# Redesigning an antibody Fv against a Hypocreales deaminase

The target is 2-iminobutanoate/2-iminopropanoate deaminase from Hypocreales: MASRTPVFTKDAPAPMGGLLSQGIVANGFVFTSGAIAQDPTTGQVIDGDIEEHTHRCIKNLGAILEAAGSSLNDVIEVTIYMASSEKFARMNEVYKIYWGDVKPARTTVFMSELPPKTLLEMKCVGLVTR

The starting Fv, numbered sequentially along each chain: VH: QVQLQQSGPELVRPGASVKMSCKASGYTFTDYFIHWVKQRPGQALEWIGMIFPYNGYTTLNQKFRGKATLNVDKSSNTAYMQLSSLTSEDSAVYYCARLGLSESYWGQGTTLTVSS VL: DIQMTQSPASLSASVGETVTITCRASENILKFVTWYQQKQGKSPQLLVYNAKKLGEGVPSRFSGSGSGTQFSLKINSLQPEDFGGYFCQHDLKSVTTFGGGTKLEVK

This is the structural model for those sequences.
Amino acid sequence: MASRTPVFTKDAPAPMGGLLSQGIVANGFVFTSGAIAQDPTTGQVIDGDIEEHTHRCIKNLGAILEAAGSSLNDVIEVTIYMASSEKFARMNEVYKIYWGDVKPARTTVFMSELPPKTLLEMKCVGLVTR
Amino acid sequence: QVQLQQSGPELVRPGASVKMSCKASGYTFTDYFIHWVKQRPGQALEWIGMIFPYNGYTTLNQKFRGKATLNVDKSSNTAYMQLSSLTSEDSAVYYCARLGLSESYWGQGTTLTVSS
Amino acid sequence: DIQMTQSPASLSASVGETVTITCRASENILKFVTWYQQKQGKSPQLLVYNAKKLGEGVPSRFSGSGSGTQFSLKINSLQPEDFGGYFCQHDLKSVTTFGGGTKLEVK
């Protein structure tokens, strides 16, 4: 019987009020919820600019992936949501640090509103390898 | 509280090199870029570059390529800038800074004097 | 690189006056201008970001305006602590540049 296993880790921001899981494992894949640049300890969106927010988002996704038996190197698809395109190039300068020869498939969507102080949101799908 | 503590004043001769430091405290050092900025007396700020302590990723202003080298030591939460082939044009106050969207944190500055 | 041309280079004014400092970008930088105050012998402090938003703790007598290539910082009813240097900066691209600065002196 196919199953859906929720992912939880204290190394990523806590899930919103019982409404969602940080990630779900099914059929050898992990599907993450959307990550924003929250400090996992305080729950607050961090200071900084797009560079630091990009790093924090990817780090939060990495924590969820590790808890699921995956890693950033096992990511096959990334979805990026940004409030606008103005800092897209700067986001990419940081994003490219995290993936080497084999890069995940990627979609970027520009939208009218994100949570307060949020510059971007990211989610991904990874292979469970452990 | 975020603090950036810079090394003390330097007096050097032309042609030498100097290495100055910026020790960070009050935040996770590897999560924020460190910027370096030059200011000659009575003149505007000039951006030198930035370094990401997480992995050493560096972006330099083209004007300072070959002049400035940026490094970090993650174990001591310290960023470094080395300036080479010094001339009198390098005499300035040098700042390190953490520059966010709505906030900035600056070191107190390191005064470099290059004289013969 | 994007050039930031700031004017005037110096300005004399009295306490209680209103002053305006301008900054022109060599290309469209949308809203991505930051303004700093720098008092003599001190490091810069952020006043305004995204052209119009005040930094934390910045008095409401400061206001920013503009978009595209033309930007202004206005200081209403100058106080004694407002004399010093002022700089604009673009932060559209990773390589950032500062304006030439404005020295605001007591008349």

All structures and binding outcomes here are computer predictions, not laboratory measurements.

## Round 1: VH Arg98Lys/Leu101Val and VL Phe32Lys

Q: VH Arg98 forms a salt bridge with target Asp47, VH Leu101 meets target Gly48 and Asp49, and VL Phe32 rests against target Glu86 and Lys87. What happens when all three change?

A: Predicted affinity is lower, so the starting design remains the parent. The salt bridge disappears, the backbone of VH Val101 bonds to target Asp47, and VL Lys32 sits near target Lys87. Repulsion between those lysines may contribute.

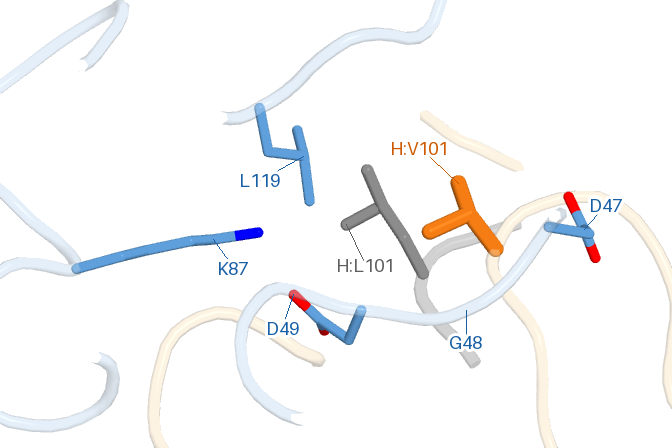
VH Leu101Val near target Asp47, Gly48 and Asp49, with the old side chain gray, the new one orange and target residues blue. Here and below, any dashes link polar atoms that lie close in one sampled model; the text goes by what most predictions agree on, which may be fewer bonds.

## Round 2: VH Asp31Pro/Gly100His and VL Leu30His

Q: VH Asp31, in CDR-H1, hydrogen-bonds to target His55 and forms salt bridges with target Arg56 and Lys59. VH Gly100 grazes target Gly48 and Asp49, while VL Leu30 touches target Glu86. How do a proline and two histidines fare?

A: They are strongly disfavored by the calculation, which finds no reliable binding position. Proline cannot form aspartate's salt bridges, though any of the changes could be responsible.

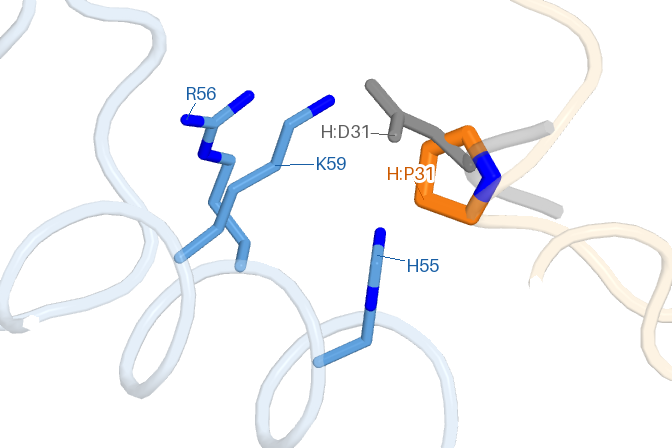
VH Asp31Pro overlaid on the parent's pose, beside target His55, Arg56 and Lys59.

## Round 3: VH Glu103Asp and VL Leu30Ile/Lys31Ile

Q: VH Glu103 lies against target Asp47 and hydrogen-bonds to the backbone of target Gly48. VL Leu30 touches target Glu86, and VL Lys31 has no consistent partner. What do a shorter acid and two isoleucines do?

A: The variant comes out far behind in the prediction. The VL contacts are unchanged, but VH Asp103 loses the hydrogen bond while staying close to target Asp47. It may keep the cost of repulsion without the compensating bond.

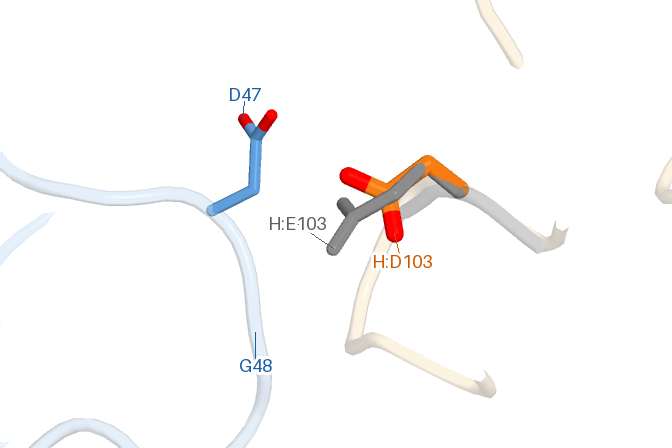
VH Glu103Asp with target Asp47 and Gly48.

## Round 4: VH Asp31Leu

Q: Leucine is roughly aspartate's shape but uncharged. Can it replace VH Asp31 against the target helix carrying His55, Arg56 and Lys59?

A: This design is expected to be a much weaker binder. The Fv shifts, leaving VH Leu31 against target Asp39 and Arg56, and VH Tyr32, Arg98 and Leu101 lose contacts. The aspartate's polar bonds probably help hold the wider interface in place.

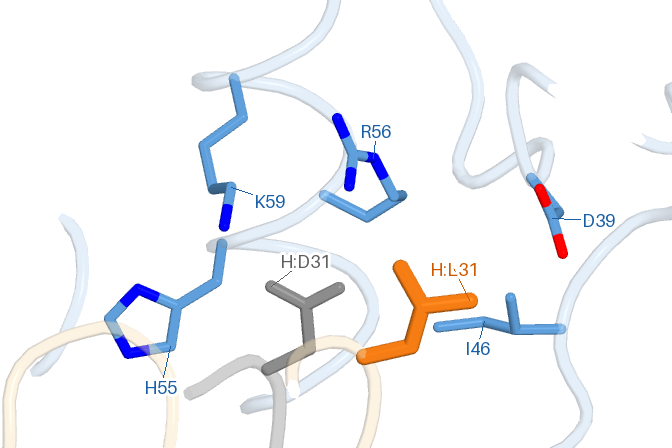
VH Asp31Leu with target Asp39, His55, Arg56 and Lys59.

## Round 5: VH Tyr32Lys/Phe33His/Tyr105Thr

Q: VH Tyr32 leans on target Asp47 and Glu52, VH Phe33 on target Glu51 and Val94, and VH Tyr105 just brushes target Asp47. Do more polar residues suit this acidic patch?

A: The combination is computed to be highly unfavorable, with no dependable pose. Lost aromatic packing may outweigh any attraction the lysine offers.

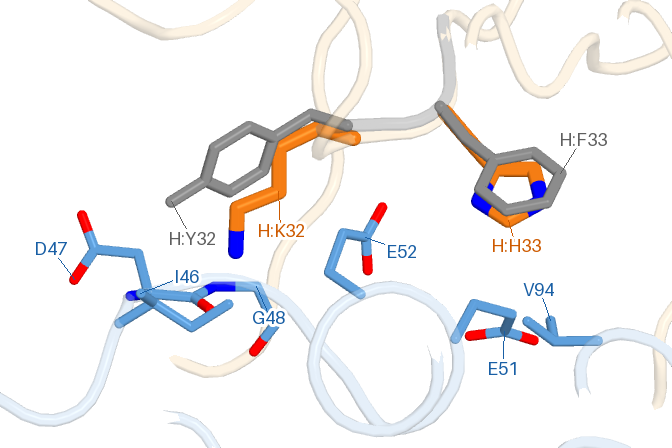
VH Tyr32Lys/Phe33His overlaid on the parent's pose, near target Asp47, Glu51, Glu52 and Val94.

## Round 6: VH Asp31Gln/Leu101Gln and VL Ser94Gly

Q: VH Asp31 pairs with target Arg56 and Lys59, VH Leu101 touches target Asp49, and VL Ser94 skims target Glu51, Arg90 and Glu93. What about two glutamines and a glycine?

A: Predicted affinity is much lower, and the Fv cannot be placed with confidence. Glutamine can hydrogen-bond but has no charge, so losing the VH Asp31 salt bridges is one plausible cause.

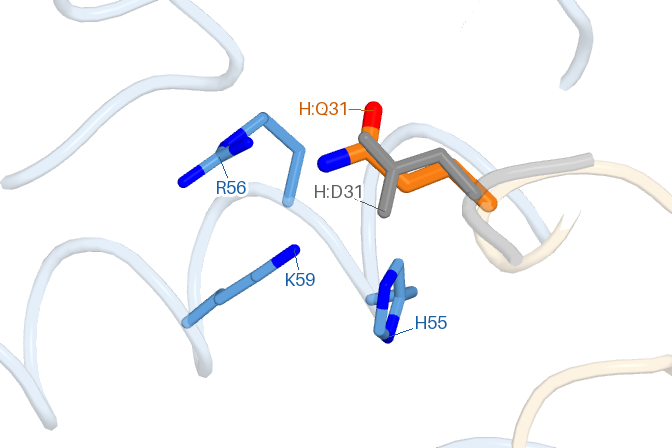
VH Asp31Gln superimposed on the parent's pose, with target His55, Arg56 and Lys59.

## Round 7: VH Phe33Arg

Q: VH Phe33 sets its ring against target Glu51 and Val94, and its backbone bonds to target Glu52. How does a positive charge do here?

A: The calculation strongly disfavors it and yields no trustworthy pose. Arginine looks complementary to the glutamates, and the parent's contacts do not explain the result.

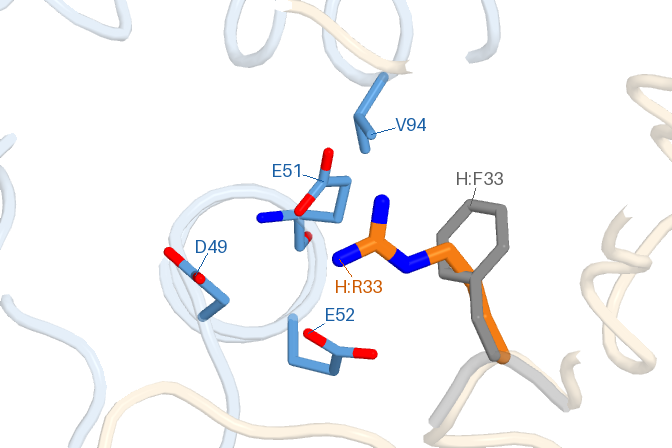
VH Phe33Arg overlaid on the parent's pose, among target Asp49, Glu51, Glu52 and Val94.

## Round 8: VH Asp31Gly

Q: What if VH Asp31 simply loses the side chain that reaches target His55, Arg56 and Lys59?

A: Glycine comes out far behind in the prediction, without a settled pose. Since it adds no bulk, the likely problem is the missing polar bonds, perhaps along with a looser loop.

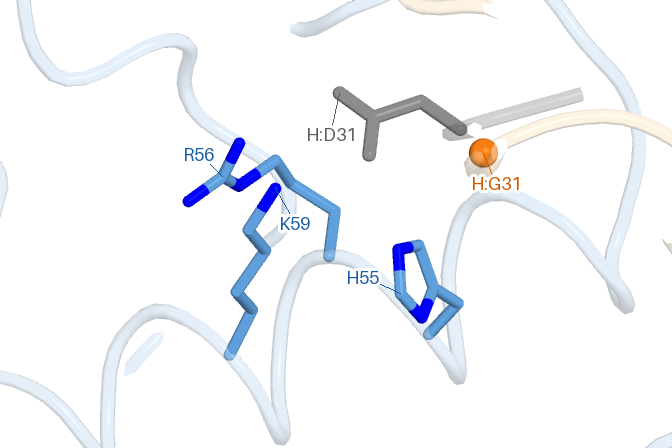
VH Asp31Gly placed on the parent's pose, facing target His55, Arg56 and Lys59.

## Round 9: VH Tyr32Met

Q: Can flexible methionine stand in for the VH Tyr32 ring against target Asp47 and Glu52?

A: A much weaker binder is expected. VH Met32 touches target Gly48 and Glu52, and the CDR-H3 contacts rearrange: VH Arg98 loses its salt bridge, while VH Leu101 and Ser102 gain backbone bonds to target Asp47. The flat ring may provide a fit that methionine cannot copy.

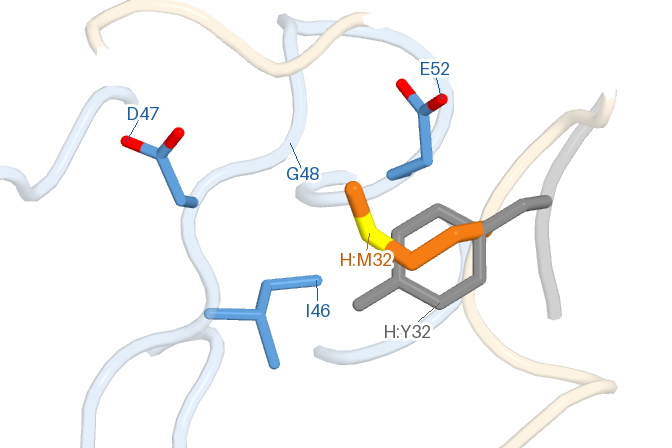
VH Tyr32Met with target Ile46, Asp47, Gly48 and Glu52.

## Round 10: VH Asp31Pro

Q: How does proline fare as the only change, replacing VH Asp31 opposite target His55, Arg56 and Lys59?

A: It is computed to be very unfavorable, and no reliable pose emerges. This change alone could therefore account for round 2. Every replacement tried here removes the negative charge, which is the simplest shared explanation.

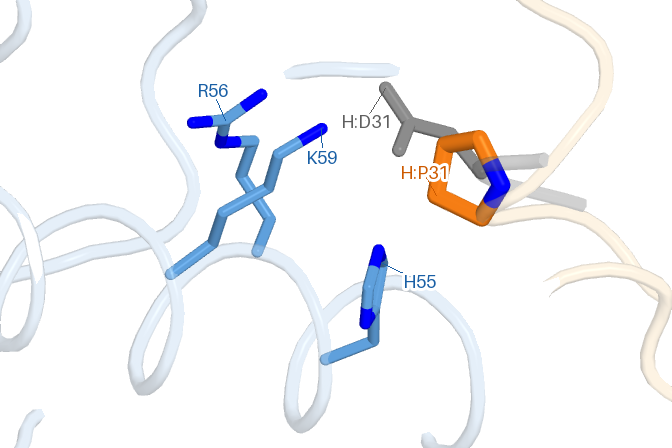
VH Asp31Pro on the parent's pose, next to target His55, Arg56 and Lys59.

## Round 11: VH Tyr32Lys/Tyr54Met and VL Phe32Leu

Q: VH Tyr32 contacts target Asp47 and Glu52, VH Tyr54 in CDR-H2 meets target His55 and Tyr98, and VL Phe32 covers target Glu86 and Lys87. What follows from replacing all three rings?

A: Predicted affinity is far lower, and the binding position is uncertain. Lost packing is a reasonable guess, though the individual effects cannot be separated.

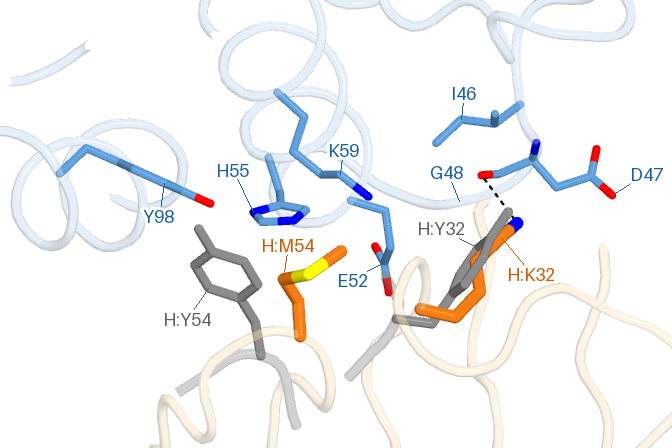
VH Tyr32Lys/Tyr54Met with target Asp47, Glu52, His55 and Tyr98.

## Round 12: VH Tyr32Gly

Q: What happens with no side chain where VH Tyr32 meets target Asp47 and Glu52?

A: The change is heavily disfavored by the calculation, leaving no convincing pose. As with methionine, the missing ring is the likely cause.

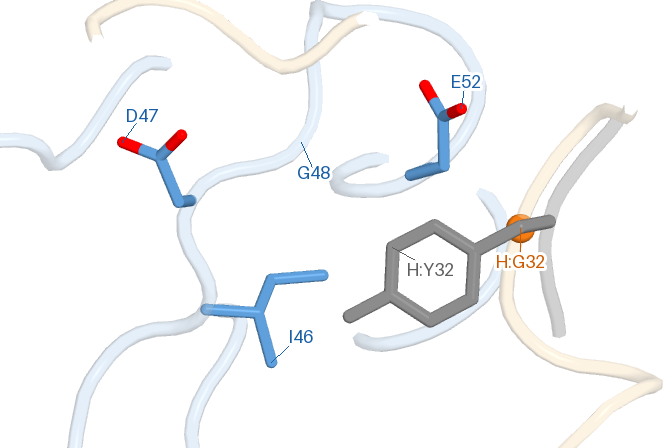
VH Tyr32Gly with target Ile46, Asp47, Gly48 and Glu52.

## Round 13: VH Phe33Met and VL Phe32Tyr/Lys93Asp

Q: VH Phe33 sits against target Glu51 and Val94, VL Phe32 against target Glu86 and Lys87, and VL Lys93 only grazes target Arg90. What do methionine, tyrosine and aspartate bring?

A: The variant comes out ahead in the prediction and becomes the parent. VH Met33 lies along target Glu51 and Glu52, and VL Tyr32 keeps its packing while adding a hydrogen bond to target Glu86. VL Asp93 still hardly reaches target Arg90, though its charge may suit that neighbor better.

Elsewhere, VH Phe52 and Asn55 gain contact with target Ile97, and the VH Leu101 backbone switches from target Gly48 to Asp47. VH Arg98 loses its salt bridge, which thus seems dispensable here. The tyrosine's bond plausibly helps, but no single change can take the credit.

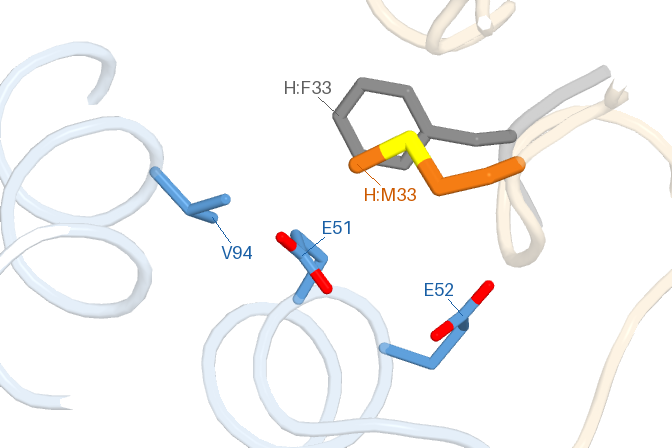
VH Phe33Met with target Glu51, Glu52 and Val94.

## Round 14: VH Tyr32Ala

Q: In the new parent, VH Tyr32 rests on target Ile46 and Glu52. How does alanine compare?

A: It is expected to be a far weaker binder. VH Ala32 retains only a glancing contact with target Glu52, so a methyl group appears too small to fill the ring's place.

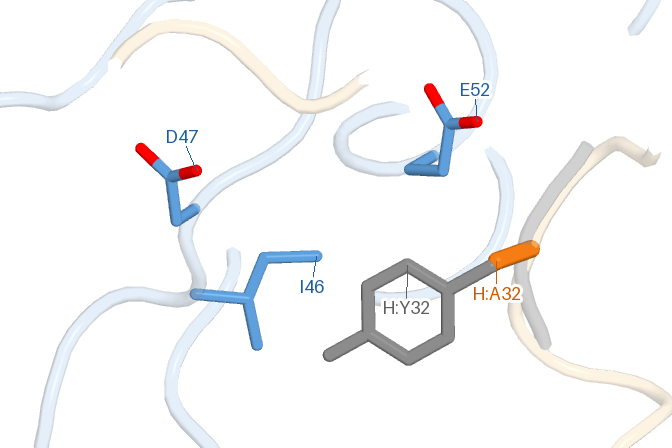
VH Tyr32Ala with target Ile46, Asp47 and Glu52.

## Round 15: VH Arg98Tyr/Ser102Ala and VL Tyr32Leu

Q: VH Arg98 now only brushes target Asp47, which VH Ser102 holds through both backbone and side chain. VL Tyr32 bonds to target Glu86 and touches target Lys87. What does changing all three do?

A: The set is computed to be strongly unfavorable, with no clear docking position. Alanine and leucine each remove a hydroxyl that bonds to a target acid, and either loss could matter.

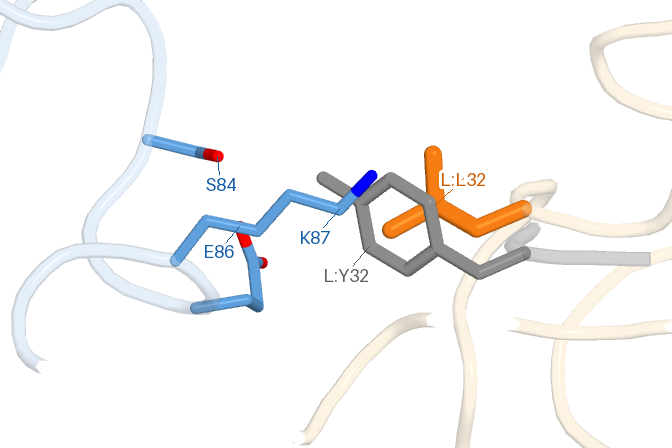
VL Tyr32Leu overlaid on the parent's pose, near target Ser84, Glu86 and Lys87.

## Round 16: VH Met33Arg

Q: VH Met33 lies against target Glu51 and Glu52, with a backbone bond to the latter. How does arginine fare in this parent?

A: Predicted affinity is higher, and the change is kept. VH Arg33 preserves those contacts and adds salt bridges to both glutamates, which probably outweigh repulsion from nearby target Arg90.

The same residue is strongly disfavored in round 7, so charge matching cannot be the whole explanation. The two designs differ only by VL Phe32Tyr/Lys93Asp. One or both of those changes may settle the Fv where arginine can reach its partners.

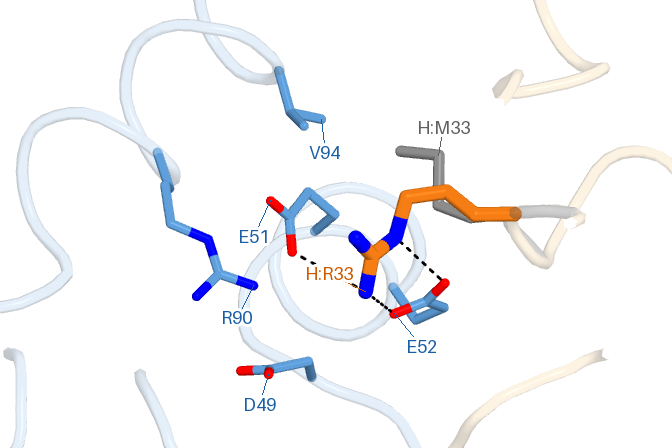
VH Met33Arg with target Asp49, Glu51, Glu52, Arg90 and Val94.

## The resulting design

The best design is that of round 16, carrying VH Phe33Arg and VL Phe32Tyr/Lys93Asp. It comes out far ahead of the start in the prediction, with a confidently modelled interface.

Its sequence: VH: QVQLQQSGPELVRPGASVKMSCKASGYTFTDYRIHWVKQRPGQALEWIGMIFPYNGYTTLNQKFRGKATLNVDKSSNTAYMQLSSLTSEDSAVYYCARLGLSESYWGQGTTLTVSS VL: DIQMTQSPASLSASVGETVTITCRASENILKYVTWYQQKQGKSPQLLVYNAKKLGEGVPSRFSGSGSGTQFSLKINSLQPEDFGGYFCQHDLDSVTTFGGGTKLEVK

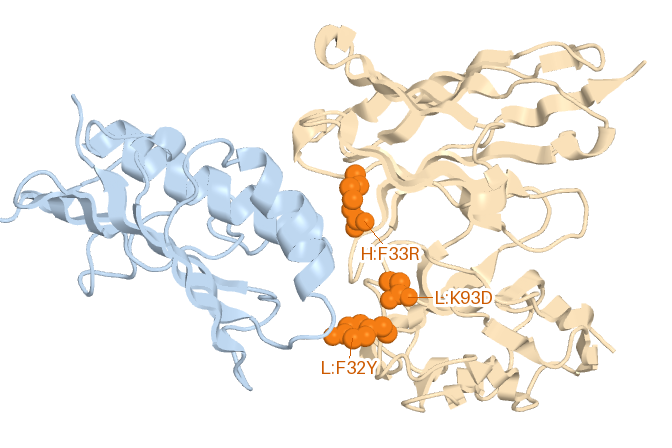
The whole complex, with the target pale blue, the binder pale orange and the side chains that differ from the start as orange spheres.

## What this target wants from a binder

The predictions favor a CDR-H1 that matches the charges along one target helix. Aspartate at VH 31 engages target His55, Arg56 and Lys59, and tyrosine at VH 32 fits against target Ile46 and Glu52. Arginine at VH 33 pairs with target Glu51 and Glu52, but is favored only alongside VL Phe32Tyr/Lys93Asp, so a rejected change can deserve another try in a new parent.

Around that core, the favored design places VH Phe52 and Tyr54 against target His55 and Ile97, offers CDR-H3 backbone bonds and the VH Ser102 hydroxyl to target Asp47, and bonds VL Tyr32 to target Glu86. None of these positions is changed alone, so their individual importance is less certain.

The predictions argue most clearly against removing the charge at VH 31 or the ring at VH 32. More tentatively, they disfavor shortening VH Glu103 and stripping rings or hydroxyls from VH Tyr54, VH Ser102 and VL Tyr32.